Student: The target is a LysM domain protein from Lactobacillales: MTPAATTQASTTTTATAATTSSSKEWIAQKESGGSYTATNGQLIGRYQLSASYLNGDYSAANQEKVADQYVTSRYGSWDAAKSFWLSNGWY

The starting nanobody, numbered sequentially, is: QVQLQESGGGLVQAGGSLRLSCAASGRIRDVGIVGWFRQAPGKEREFVTAIKWLGGSTNYADSVKGRFTISRDNAKNTAYLQMNSLKPEDTAVYYCAGSSGDSWDDESEYDYWGQGTQVTVSS

Backbone model:
């Protein structure tokens, strides 16, 4: 009933909403369309971080972890990262 | 896309200290490692130290271990090189550089470079 395709793709685990907020998913959609395999020059995956952040581990789990670390370190929160994106067109 | 600007260079007596800064601007997500290289007159440019923006892990050339400390402030997109116990052989142009690759000390992996700042250590 709550099939992964319909609910999980749309809400992406609301149970972790504070850390995987709609802002995180919004950025993922803007940056890659949600694709873990998207590439754009040096930028890799769902959140479009350079390989230098991923340390050779391109798995979905690592992409999620590193994106959280990057955003927390630079912006403090995904909501702040989205605000920056709306003002600048990138995060 | 990333610009790097060094500051803090100058003339100092042996045994003294200097702190260099490297301000990064632009798309920092392009560059996960920031480091320092130096080039003395008549010598090839050599690796000094580097730090990862995430996690803050560091790597130091043997010649500077214990004397130099690299750090960063992610909110300001700035890396710092604290140089203590300076020796005349530390005299060089110091370059801040940013890497999109995975290597610490491979110069060819560093895609973004500052203009350099002169450090002169007199004896």
């Amino acid at each position: 009933m709550t099939p992964a395709a319909t609910t999980q793709a749309s809400t992406t685990t609301t149970a972790t909403a504070a850390t995987t907020s709609s802002s995180k998913e919004w950025i993922a959609q803007k940056e890659s369309g949600g694709s873990y395999t998207a590439t754009n020059g040096q930028l890799i995956g769902r959140y479009q971080l350079s390989a230098s952040y991923l340390n050779g581990d391109y798995s979905a789990a690592n992409q999620e972890k590193v994106a959280d670390q990057y955003v927390t370190s630079r912006y403090g929160s995904w909501d702040a990262a989205k605000s920056f994106w709306l003002s600048n067109g990138w995060y | 896309q990333v610009q790097l600007q060094e500051s803090g260079g100058g003339l100092v007596q042996a045994g003294g200290s200097l702190r260099l800064s490297c301000a990064a601007s632009g798309r920092i997500r392009d560059v996960g490692i920031v480091g320092w290289f130096r080039q003395a007159p008549g010598k090839e440019r050599e690796f000094v130290t580097a730090i990862k923006w995430l996690g803050g892990s560091t790597n130091y050339a043997d010649s500077v271990k214990g004397r130099f400390t690299i750090s960063r402030d992610n909110a300001k997109n700035t890396a710092y090189l604290q140089m203590n116990s300076l020796k005349p052989e530390d005299t060089a142009v110091y370059y801040c550089a940013g890497s999109s690759g995975d290597s610490w000390d491979d110069e060819s992996e560093y895609d973004y470079w500052g203009q350099g700042t002169q450090v002169t250590v007199s004896s």

Tutor: Every structure and effect on binding here comes from computation, not experiment.

Student: Would L54G+Y112K help or hurt the interaction?

Tutor: Hurt, and badly, the prediction says. The binder's L54, in CDR2, rests against target Y53, Q69 and Y70, while its Y112, in CDR3, has no lasting contact. The variant has no reliable pose. Glycine's inability to fill leucine's space is a plausible cause, though the changes aren't separated.

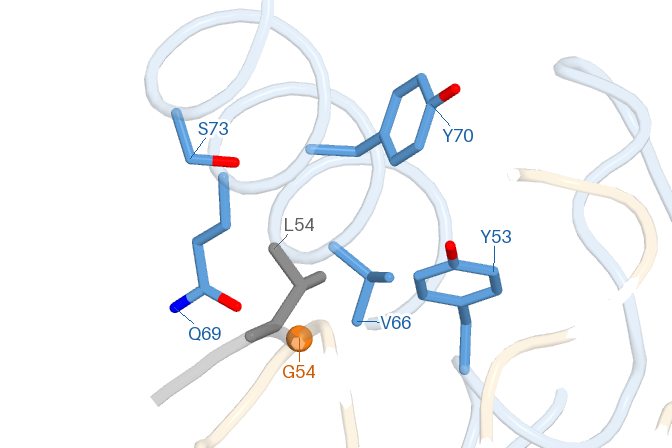
L54G beside target Y53, Q69 and Y70, with old side chains gray, new ones orange and target residues blue throughout. Throughout, dashed lines are the polar contacts of just the one model drawn; a bond that most other predictions lack is treated as absent in the text.

Student: Suppose the binder gets R29Y+G101M. What happens to binding?

Tutor: Predicted binding drops sharply. Binder R29, in CDR1, forms a salt bridge with target E31 and hydrogen-bonds to the backbones of Q48 and Y91; binder G101 only grazes target S52. No convincing pose remains, perhaps because a rigid ring cannot reproduce arginine's bonds.

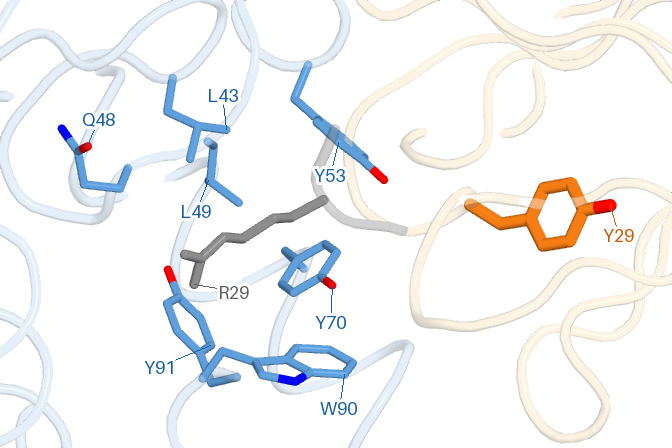
R29Y overlaid on the earlier pose, near target Q48, Y70 and Y91.

Student: Following I28T+D30E+S100A, how does the binder compare with the template, our best design so far?

Tutor: It is predicted to bind comparably, so the template stays. Binder T28 swaps packing on target R74 for a hydrogen bond, E30 reaches target L43, and A100 still lies against target Q42. These contacts don't explain the lack of gain.

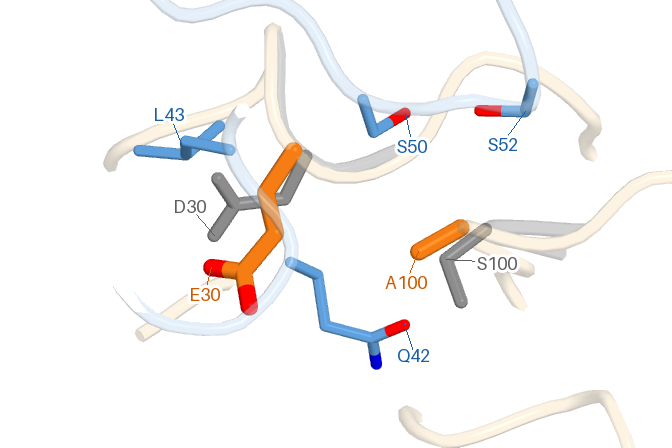
S100A and D30E with target Q42, L43, S50 and S52.

Student: Summarise the consequence of I28V+R29M+I33N.

Tutor: Greatly reduced predicted binding, with no dependable pose. Binder I28 leans on target R74, and I33 skims target S52. Methionine at 29 keeps a long chain but lacks hydrogen-bond donors, which may be the costliest part.

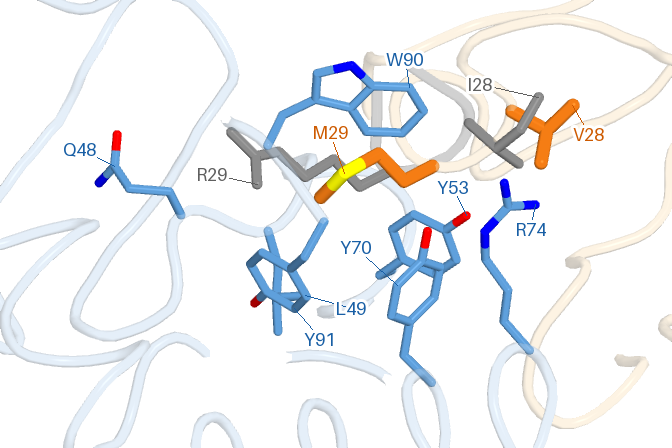
R29M and I28V near target Q48, Y70, R74 and Y91.

Student: Would S99H+Y112K bind less well than the template?

Tutor: Yes, less well in the model, and the pose is uncertain. Binder S99 only brushes target S52, and Y112 holds nothing, so the contacts leave this unexplained.

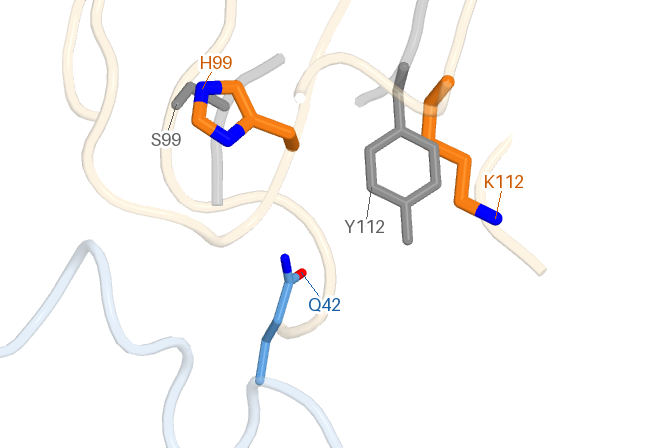
S99H and Y112K with target Q42.

Student: Does G32M+D111H gain or lose affinity?

Tutor: It loses much of its predicted affinity and has no clear pose. Binder G32 hydrogen-bonds through its backbone to target S52, whereas D111 hardly meets target Q42. Such a close backbone approach may leave no room for a side chain.

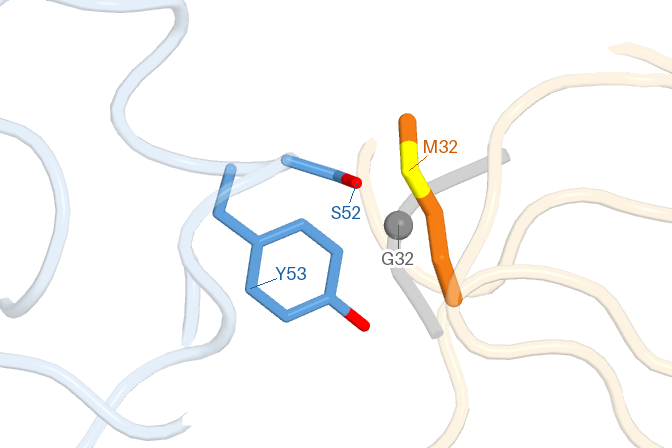
G32M beside target S52 and Y53.

Student: Would G26I+G32F help or hurt?

Tutor: Hurt severely, by prediction. Binder G26 only grazes target R74 and W90. No pose is dependable, which fits crowding at 32, although losing either glycine could also distort CDR1.

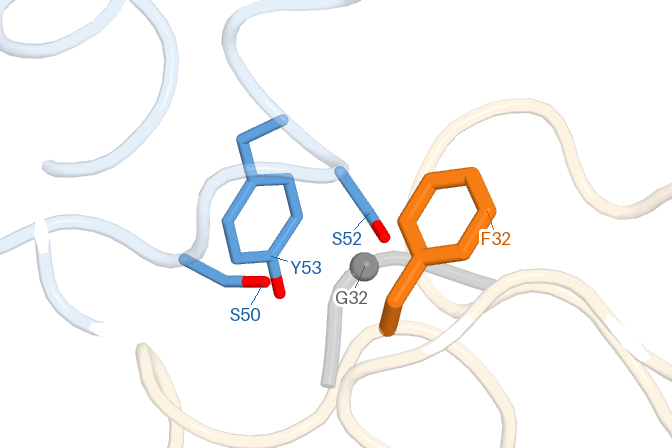
G32F beside target S50, S52 and Y53.

Student: What happens with G26Y+D102N+Y112M?

Tutor: Computed binding falls steeply, leaving no trustworthy pose. Binder D102 skims target A51, S52 and G56, and none of the three has substantial contacts, so the interface offers no clear explanation.

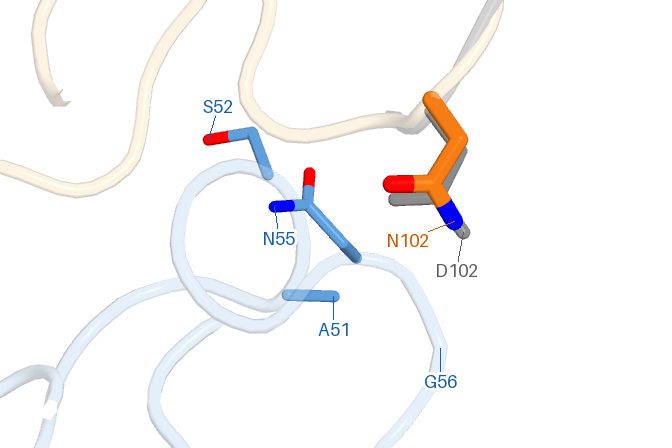
D102N overlaid on the earlier pose, near target A51, S52 and G56.

Student: How does D30E+Y112Q compare with the template?

Tutor: It is predicted to bind better and becomes the template. Binder E30 keeps its backbone bond to target S50 and, being one carbon longer, reaches target L43. Binder W53 also settles against target Y53, while Q112 makes no steady contact. D30E brought the same contacts in the neutral third step, so it can't take sole credit.

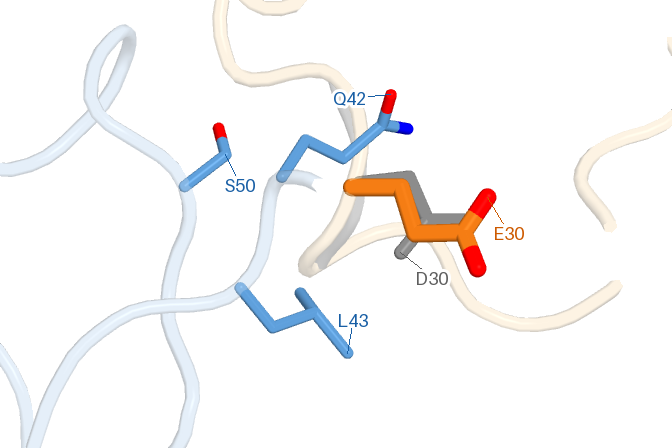
D30E with target Q42, L43 and S50.

Student: Summarise the effect of R27K+G32A+S99G.

Tutor: Much weaker predicted binding, without a settled pose. In the template, binder R27 lies on target W90, and the backbones of G32 and S99 bond to target S52. Even a methyl group may be too much at 32, though the other changes could contribute.

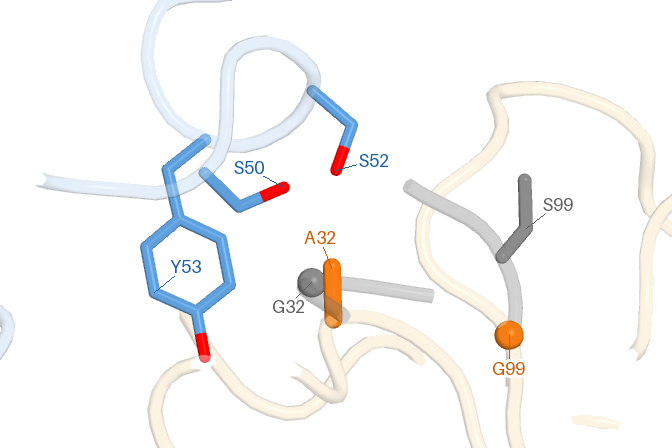
G32A and S99G near target S50, S52 and Y53.

Student: Would I28T+R29Q+D111A bind less well?

Tutor: No, better in the model, and all three carry forward. Binder Q29 replaces the salt bridge to target E31 with a hydrogen bond, and still bonds to the backbones of Q48 and Y91. That suggests hydrogen-bond donors matter more here than charge. Binder R27 now pairs with target E31, and T28 adds a hydrogen bond to target Y70. Binder A111 has no lasting contact, and W53 leaves target Y53.

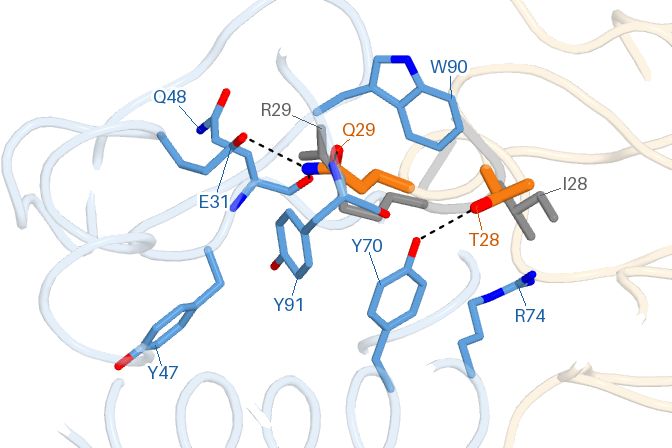
R29Q and I28T with target E31, Q48, Y70, R74 and Y91.

Student: Does Q29R+V31L+L54I gain or lose affinity?

Tutor: It loses heavily in the prediction, with no reliable pose. Arginine fitted at 29 earlier, so suspicion leans toward the others. Binder V31 bonds through its backbone to target Y53, and L54 nestles against that same residue. Reshaping either may spoil the fit.

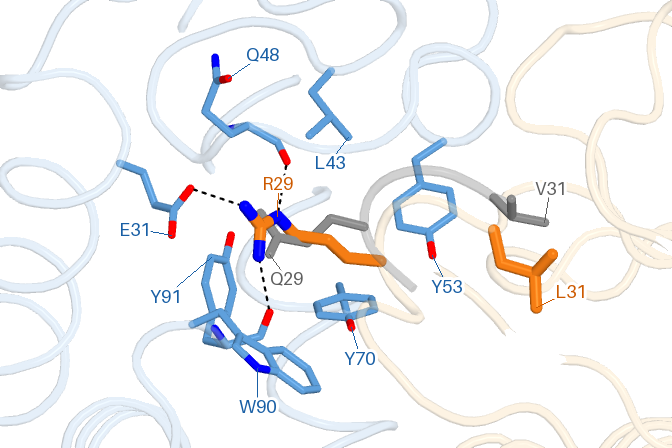
Q29R and V31L near target E31, Q48, Y53 and Y91.

Student: Would Q29S+E30G+I33L help or hurt?

Tutor: The model says they hurt greatly, and the pose is unresolved. Serine is probably too short for binder Q29's bonds, and glycine cannot reach target L43 as E30 does. Leucine also reshapes binder I33, which now rests on target S52.

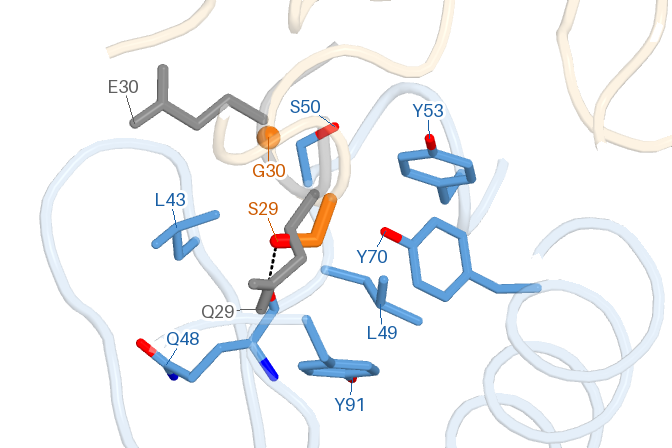
Q29S and E30G near target L43, Q48, S50 and Y91.

Student: Suppose we take R27S+L54F+D102R. What happens?

Tutor: Predicted binding plunges, and no pose is convincing. Serine cannot supply binder R27's salt bridge to target E31, and is short for packing on L43 and W90. Phenylalanine may fit leucine's site poorly, while binder D102 is only at the fringe.

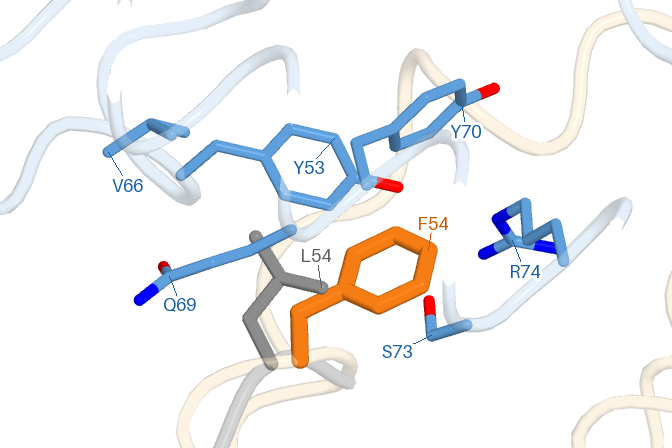
L54F overlaid on the earlier pose, near target Y53, Q69 and Y70.

Student: Following T28D+I33T, how does the binder compare?

Tutor: It is expected to bind far worse, with no firm pose. Binder T28 bonds to target Y70 and lies against R74. Aspartate might pair with that arginine, but partly burying a charge is costly. Threonine at 33 could also pack less well on target S52.

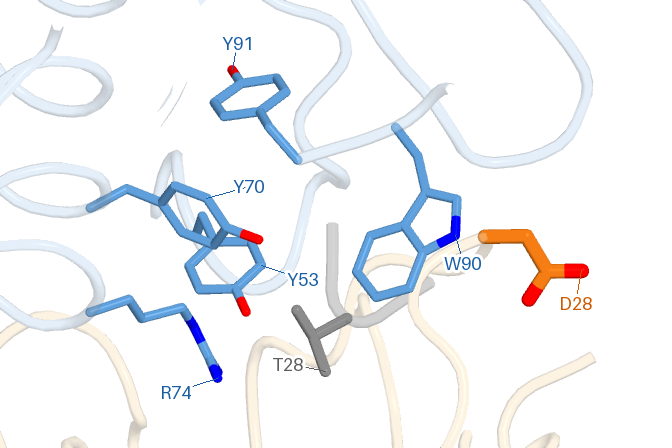
T28D overlaid on the earlier pose, near target Y53, Y70 and R74.

Student: Summarise the consequence of Q29Y+I33R+S100T.

Tutor: Sharply reduced computed binding, with no credible pose. Tyrosine again seems unsuited to the bonds made by binder position 29. Arginine at 33 and threonine at 100 also add bulk where the binder meets target S52.

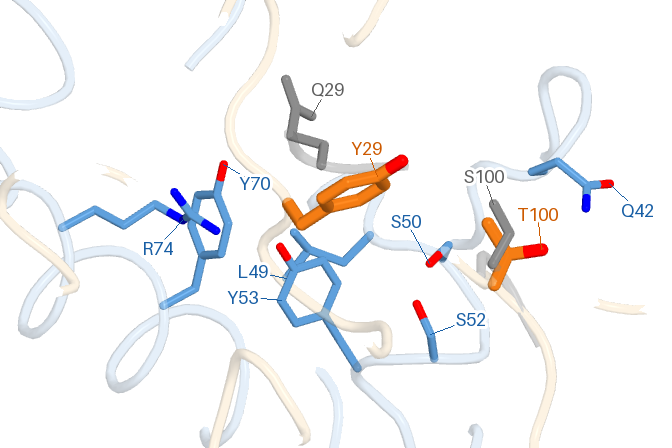
Q29Y and S100T overlaid on the earlier pose, near target Q42, S50, S52 and Y70.

Student: Would T28S+S100A+Q112Y bind less well than the template?

Tutor: No, it is predicted to bind better and becomes the template. Binder S28 hydrogen-bonds to both target Y70 and R74, perhaps because its hydroxyl turns more freely without threonine's methyl. Binder A100 keeps serine's contacts with target Q42 and S52, and E30 gains packing on Q42. The restored Y112 still has no steady contact.

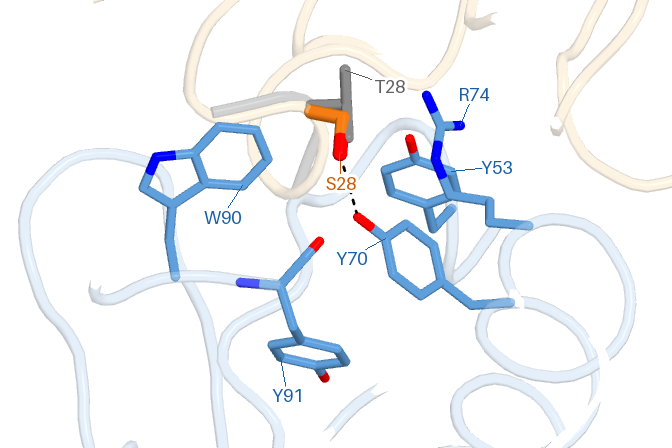
T28S with target Y53, Y70 and R74.

Student: Which design is best overall?

Tutor: This one, carrying I28S+R29Q+D30E+S100A+D111A relative to the start: QVQLQESGGGLVQAGGSLRLSCAASGRSQEVGIVGWFRQAPGKEREFVTAIKWLGGSTNYADSVKGRFTISRDNAKNTAYLQMNSLKPEDTAVYYCAGSAGDSWDDESEYAYWGQGTQVTVSS

Its predicted binding is far better than the starting design's, though confidence in the interface is only moderate.

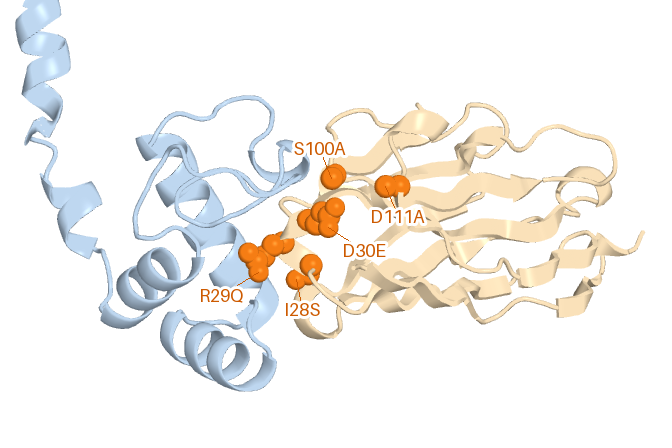
The final complex, target pale blue and binder pale orange, with side chains that differ from the start as orange spheres.

Student: What does this target want from a binder?

Tutor: The predictions favor a CDR1 whose backbone, from 28 to 32, bonds to target S50, S52 and Y53. On the binder, they favor a small hydroxyl at 28 for target Y70 and R74, and a long hydrogen-bond donor at 29 for target E31 and the Q48 and Y91 backbones. Glutamate suits 30, glycine 32, and alanine or serine 100, beside target Q42.

They also favor keeping binder R27 on target W90, I33 on S52, and L54 against Y53, Q69 and Y70. Binder K52 and N74 add bonds to target N55 and S73, but were never varied.

The predictions disfavor aromatic, nonpolar or short side chains at 29, any side chain at 32, and replacing I33 or L54. Since changes always come in groups, each preference is an inference.